Q: The target is a cupin type-2 domain-containing protein, with this sequence: MTEPRPIIKVLRYPDGQTVTCLEWDEDGAYLIVEHRIHREGAINGPHWHPDLTEKFTVVEGTMRFMVDGKETLAGPGSSLVISPRQIHQFWKVNKGLLVMLHEVRPPGNHWQMFELLHKLETEGKMNPRGIPWNPLWIGLVWASMDGYIAGPPKLLQQIVLGGLARLARLLGYKL

The starting minibinder is: SIKKITRKLLKFTIKLHKKVVKYYNRRINKAKKERKKESSKIKKRHLKDKIINLYFLKDMASSLANGLIKFFRKLLS

Here is the predicted structure of the unmutated complex.
């Protein structure tokens, strides 16, 4: 008996990092991604999402989370749920490989965002901090993430980053 | 004229970029001074993280400003 399988895609970085789509719900309810990360340190800057939930499960290695000012250290088998509007940041704090599962509900354009980030990195269009050199890509990335940088006012980010995303689309930029 | 508006936008963007860089440099220097005085290992680590995040925000703002400056200069050429 043959069961249909979801499309699984692996994004491979030159340093051996991978981002893998493990599951993308057929009804669009969630996305589950595996991240395999070698580089220590901050994985992202502090940010929040107004309308989505994230769940992180550590399979191998150790992560440190800061969620609304509360710090948590997470090893293998640990899970953490990030609710809408919670300000969060996380770090890889082990020296070896980090393997973690990343669930996003609803997924929005998160998979397309991961594909764009991979393309920009492999084409050399990222600075050393992982920020695109071209501000139009910055706008598209943040728009596809359905999220906001912690600190700057939401409205200012909507005008500046949202405006750049709209201009990027008008100029033919795609996820 | 379109070029006149573009020159005004270019001048504004350059001025704003300088102000934003000064703002983040001031915030970074203040956090570095606080970290030097702080005796708690946990609070020192949180201040280190804050400093790294401020450098990220400064770099993001500079990437946005420099990209816009390049774009406006191309329109004027």
């Amino acid at each position: 008996m043959t069961e249909p399988r979801p499309i699984i895609k692996v994004l491979r970085y030159p340093d051996g990092q991978t981002v893998t789509c493990l599951e993308w719900d057929e009804d669009g309810a969630y996305l589950i991604v595996e991240h395999r990360i070698h580089r220590e340190g901050a994985i992202n800057g502090p940010h929040w999402h107004p309308d989505l939930t994230e769940k992180f499960t550590v399979v191998e290695g150790t992560m440190r989370f800061m969620v609304d000012g509360k710090e948590t250290l997470a090893g293998p088998g640990s899970s953490l749920v990030i609710s809408p509007r919670q300000i969060h940041q996380f770090w890889k704090v082990n020296k070896g490989l980090l393997v973690m599962l990343h669930e996003v509900r609803p997924p929005g354009n998160h998979w397309q965002m991961f594909e764009l980030l991979h393309k920009l990195e492999t084409e050399g269009k990222m600075n050393p901090r992982g920020i695109p050199w071209n501000p139009l890509w910055i706008g598209l990335v943040w728009a596809s993430m359905d999220g906001y940088i912690a600190g700057p006012p939401k409205l200012l980010q909507q005008i500046v980053l949202g405006g750049l995303a709209r201009l990027a689309r008008l100029l033919g930029y795609k996820l | 004229s379109i070029k006149k508006i573009t020159r005004k936008l270019l001048k504004f963007t350059i001025k704003l970029h300088k102000k934003v860089v000064k703002y983040y440099n001031r915030r970074i220097n203040k956090a570095k001074k606080e970290r030097k005085k702080e005796s708690s290992k946990i609070k020192k680590r949180h201040l280190k993280d804050k400093i790294i995040n401020l450098y990220f925000l400064k770099d993001m703002a500079s990437s946005l400003a420099n990209g816009l400056i390049k774009f406006f200069r191309k329109l004027l050429s």

What is the site like?

A: The binder's second helix lies across target strands bearing R64, E71 and W91, a loop bearing R129 and I131, and a nonpolar helical patch around I138. All structures and binding effects described here come from computational prediction, not from measurement.

Q: The first step makes two binder swaps, N53K/G67F. N53 rests on target P46 and hydrogen-bonds to Q89, while G67 grazes P135. What happens?

A: Predicted affinity falls, so the start remains the running best. K53 keeps P46 but loses the hydrogen bond. F67 covers target P135 and L136, while binder L64 leaves P135 and I138, so the new ring may crowd its neighbor.

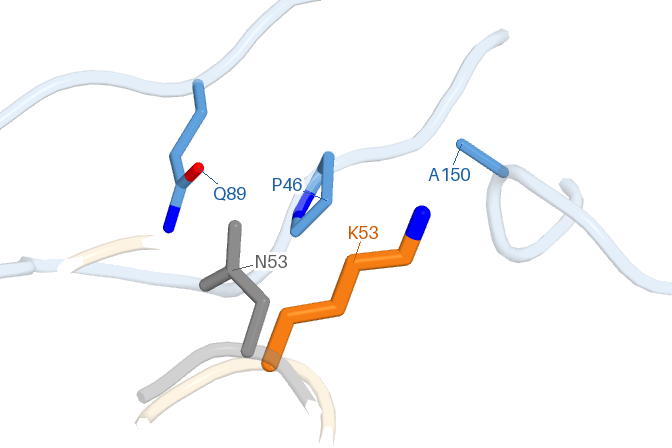
N53K near target P46, Q89 and A150, with the old side chain gray, the new one orange and target residues blue. The close-ups each come from a single predicted structure, whose polar contacts are dashed; some don't hold up in repeat predictions, and the text doesn't count them.

Q: What about Y55E/F56A? Y55 leans on target R129, and F56 on I131.

A: Predicted affinity rises, and both swaps carry forward. E55 forms a salt bridge with R129, while A56 only brushes the loop. The charge pair may help, as may shedding bulk, but this step cannot separate them.

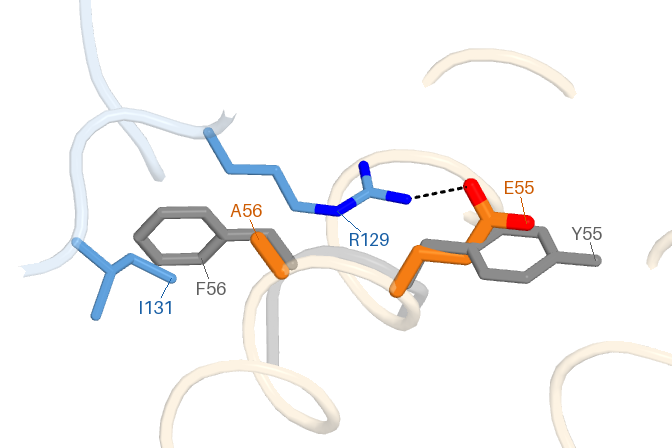
Y55E/F56A beside target R129 and I131.

Q: Next is E55W/L64A. E55 has that salt bridge, and L64 sits against target P135, I138 and L161.

A: There is a large fall in predicted affinity. W55 hardly meets R129, and A64 scarcely reaches P135 and I138. Losing both a charge pair and nonpolar packing is the likely cost.

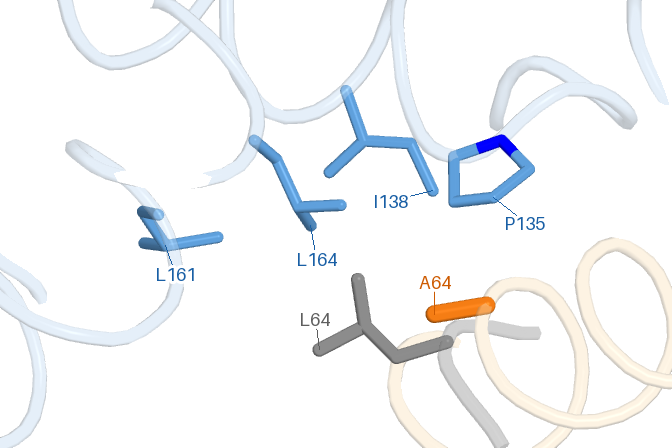
L64A among target P135, I138, L161 and L164.

Q: And R45W/D59M? R45 pairs with target E71 and lies against the like-charged R64; D59 forms a salt bridge with R129.

A: Predicted affinity falls sharply. W45 lies on target R64 and W91, but M59 only skims N127 and R129. Both salt bridges vanish, as does binder D49's with R64, and the ring apparently cannot compensate.

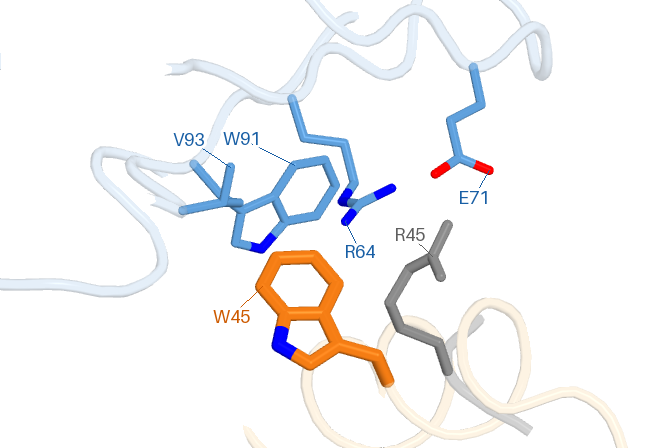
R45W with target R64, E71, W91 and V93.

Q: R45E/N53H reverses the charge facing target E71 and R64, and replaces the asparagine touching P46 and Q89. How does it fare?

A: Predicted affinity falls steeply. The binder cannot be placed reliably, so its new contacts are unknown. Repulsion between E45 and target E71 is one possible cause.

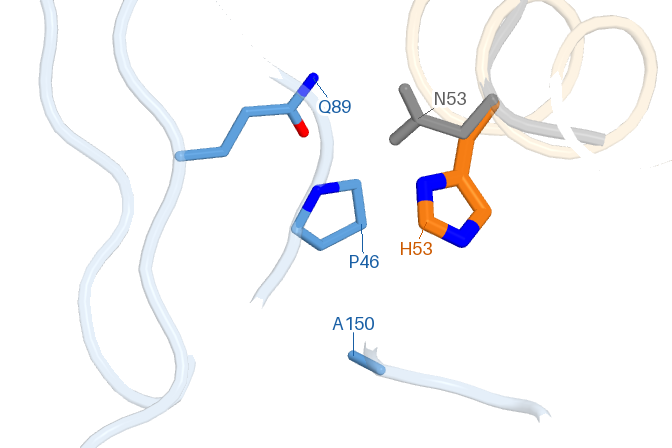
N53H, overlaid on the earlier design's pose, near target P46, Q89 and A150.

Q: N53E/L64Q changes that same asparagine, along with the leucine on target P135, I138 and L161. What follows?

A: Predicted affinity again falls a long way, with no dependable placement of the binder. A polar glutamine would plausibly suit that greasy patch poorly, though E53 may share the blame.

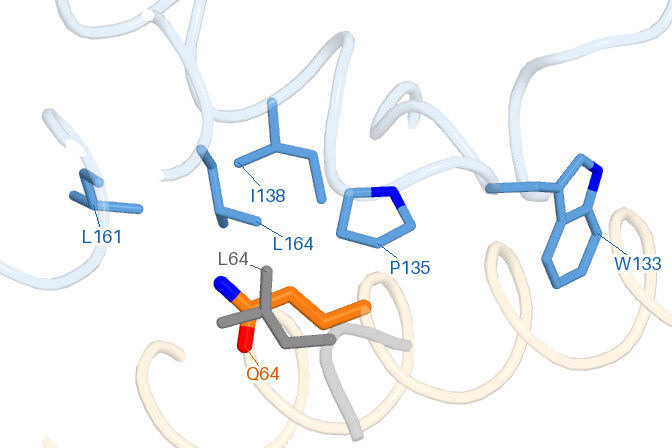
L64Q with target W133, P135, I138, L161 and L164.

Q: How about D49S/E55I? D49 pairs with target R64 and touches W91, and E55 pairs with R129.

A: The result is a large fall in predicted affinity. S49 still touches W91 and I55 rests on R129, but neither offers a negative charge. Contact alone seems a poor substitute for the salt bridges.

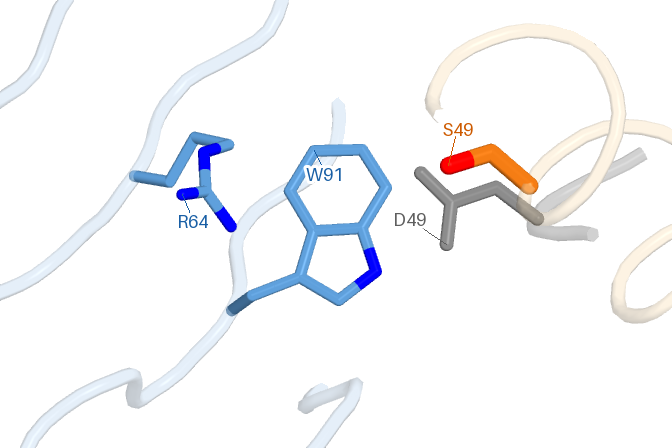
D49S beside target R64 and W91.

Q: Then comes I52E/L64I. I52 grazes target R129, and L64 still meets P135, I138 and L161.

A: Predicted affinity rises, giving a new running best. E52 remains at the fringe of R129. I64 meets target P135, V160 and L164, and binder S63 gains a hydrogen bond to the backbone of P132. Isoleucine's different branching may seat the helix better, though neither swap is tested alone.

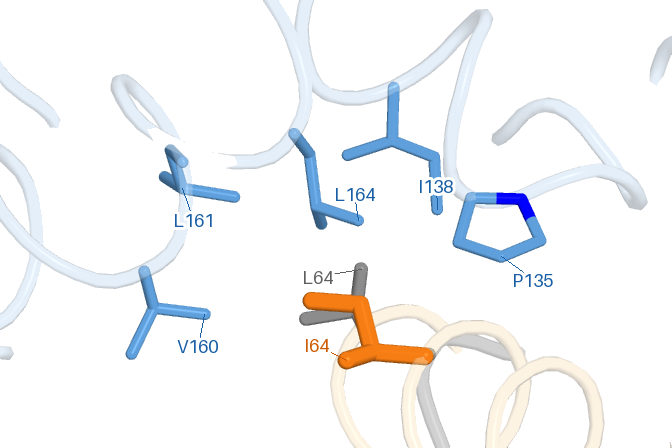
L64I among target P135, I138, V160, L161 and L164.

Q: What of N53M/S63L? N53 touches target P46 and bonds to Q89, and S63 has that bond to P132.

A: Predicted affinity rises, and both swaps join the running best. The hydrogen bonds go, but M53 keeps P46, L63 nestles against target I131, W133 and I138, and binder D59 gains contact with I131. Burying more nonpolar surface may account for it.

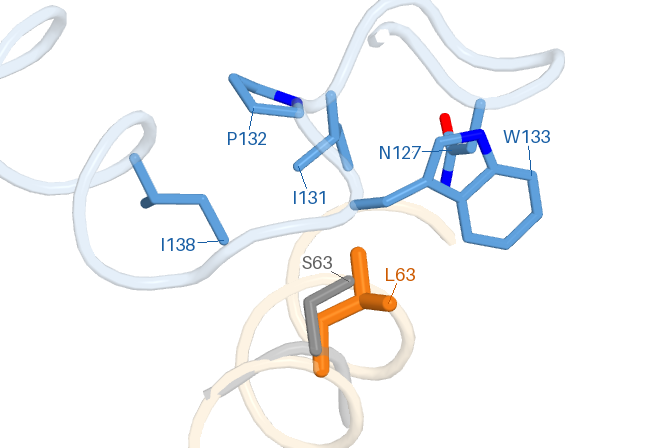
S63L with target N127, I131, P132, W133 and I138.

Q: And D59W/I64M? D59 now bonds to target N127, pairs with R129 and touches I131, while I64 sits on I138 and L164.

A: Predicted affinity falls. W59 lies against N127, I131 and W133 without the polar links, and M64 meets P135, L161 and L164. Binder L63 loses I131 and I138, suggesting that the new side chains disturb its fit.

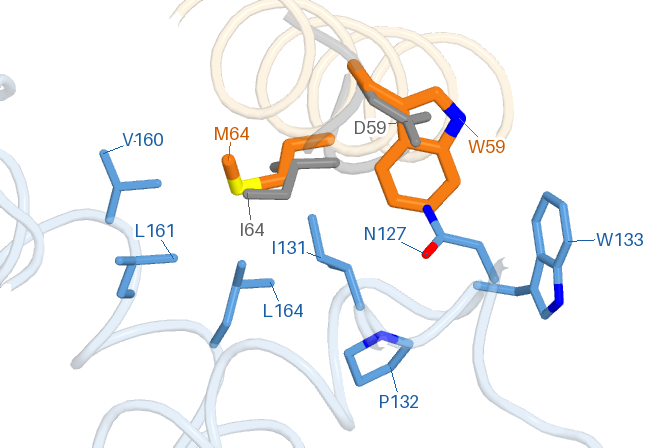
D59W/I64M near target N127, I131, W133, L161 and L164.

Q: In H46Y/L63M, the old H46 touches target M66 and hydrogen-bonds to E71, and L63 covers I131, W133 and I138. What changes?

A: Predicted affinity falls heavily. Y46 finds no lasting contact, while M63 keeps I131 and W133 but trades I138 for N127. Losing the histidine's hold is a likely cause, although M63 may contribute.

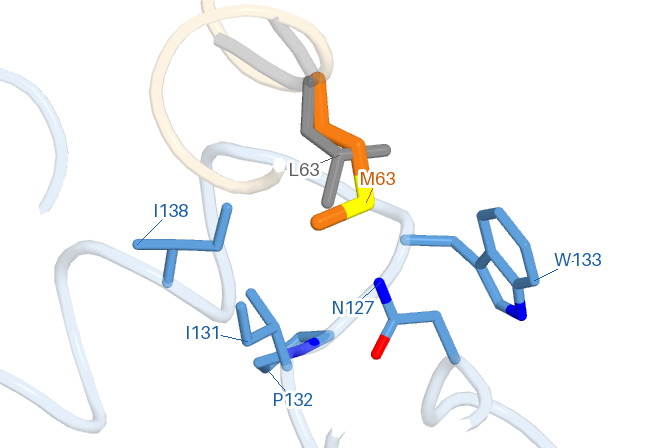
L63M beside target N127, I131, P132, W133 and I138.

Q: M53N/L63N puts asparagines where methionine touches target P46 and leucine covers I131, W133 and I138. Does that matter?

A: Predicted affinity holds about level, and the running best stays. N53 regains its bond to Q89; N63 bonds to the P132 backbone and touches W133. Hydrogen bonds apparently can stand in for nonpolar packing across this pair.

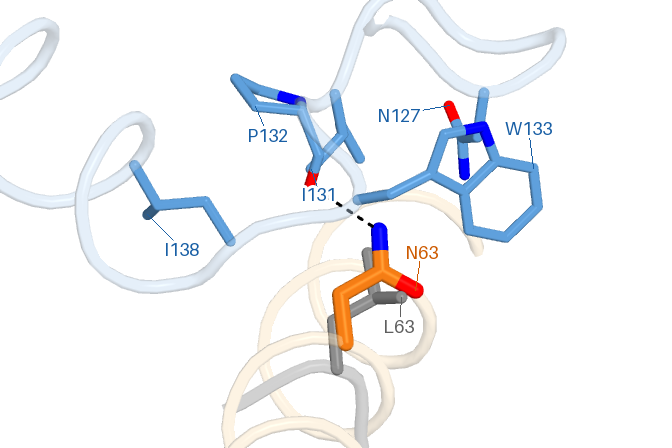
L63N near target N127, I131, P132, W133 and I138.

Q: What about S1G/L63I? S1 has no stable target contact, and L63 has the same partners.

A: Predicted affinity is essentially unchanged, so neither swap is kept. G1 makes no lasting contact either, and I63 retains leucine's partners while adding P135. That surface seems to accept either shape.

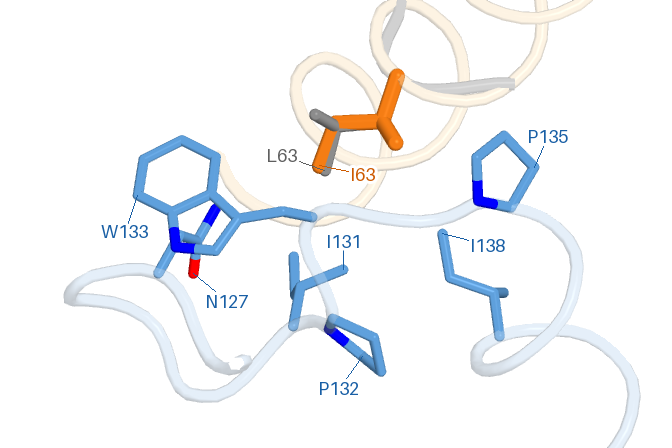
L63I among target I131, W133, P135 and I138.

Q: Next, A56Y/D59E. A56 brushes target R129 and I131, and D59 engages both of those and N127.

A: Here predicted affinity falls. Y56 presses on R129 and I131, and E59 keeps all of aspartate's interactions, so the contacts do not explain it. The larger side chains might fit less comfortably.

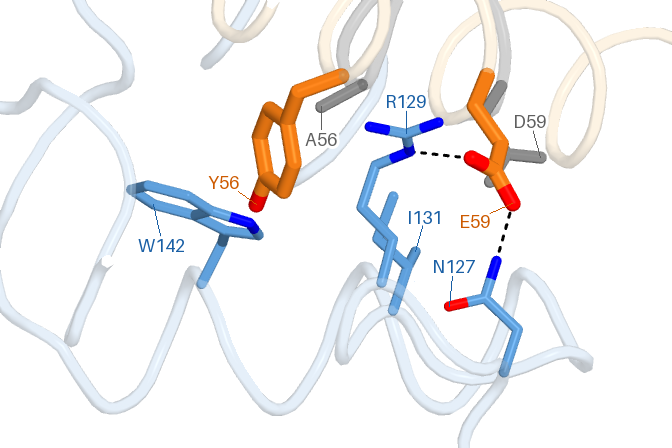
A56Y/D59E with target N127, R129, I131 and W142.

Q: And A56M/D59Y, replacing the same residues on that target loop?

A: Predicted affinity falls with this pair too. M56 contacts R129 and I131, and Y59 bonds to N127 but has no salt bridge. Binder M60, L63 and I64 lose target I131, W133 and I138 respectively, which suggests crowding.

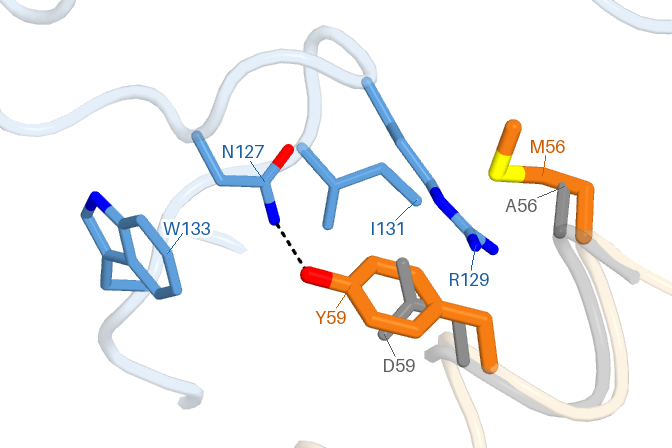
A56M/D59Y with target N127, R129, I131 and W133.

Q: What does K19L/E55K do? K19, on the binder's first helix, has no persistent target contact, and E55 by now only grazes R129.

A: Predicted affinity stays much the same, and the swaps are not kept. L19 does not engage the target, and K55 only skims R129. Tolerance of a reversed charge suggests that position 55 matters little in this design.

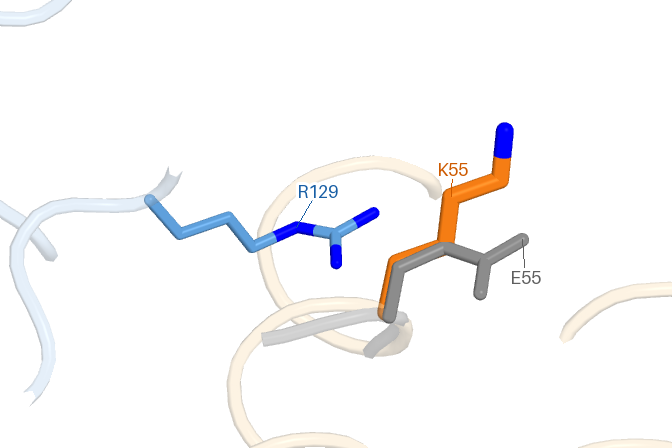
E55K beside target R129.

Q: Which design comes out best overall?

A: The one carrying I52E/N53M/Y55E/F56A/S63L/L64I. Its predicted affinity is far above the start's, and its interface is modelled with confidence. Its sequence is: SIKKITRKLLKFTIKLHKKVVKYYNRRINKAKKERKKESSKIKKRHLKDKIEMLEALKDMASLIANGLIKFFRKLLS

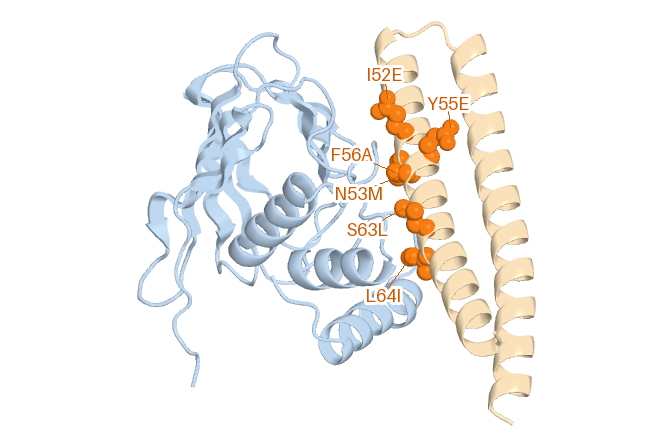
The whole final complex, target pale blue and binder pale orange, with side chains that differ from the start as orange spheres.

Q: So what does this target want from a binder?

A: The predictions favor a helix that combines polar anchors with nonpolar packing. Binder R45 and H46 engage target E71, D49 pairs with target R64, and a short acid, D59, meets target N127 and R129. Medium-sized nonpolar side chains do the packing: binder L57 on target P152, M60 on I131, I138 and I149, and I64 on I138 and L164. Binder positions 53 and 63 accept methionine with leucine or isoleucine, or a pair of hydrogen-bonding asparagines.

Because the swaps come in pairs, individual effects remain inferences. Still, the predictions favor keeping position 56 small, and argue against replacing the polar anchors, putting rings at 59 or 67, or making 64 tiny or polar.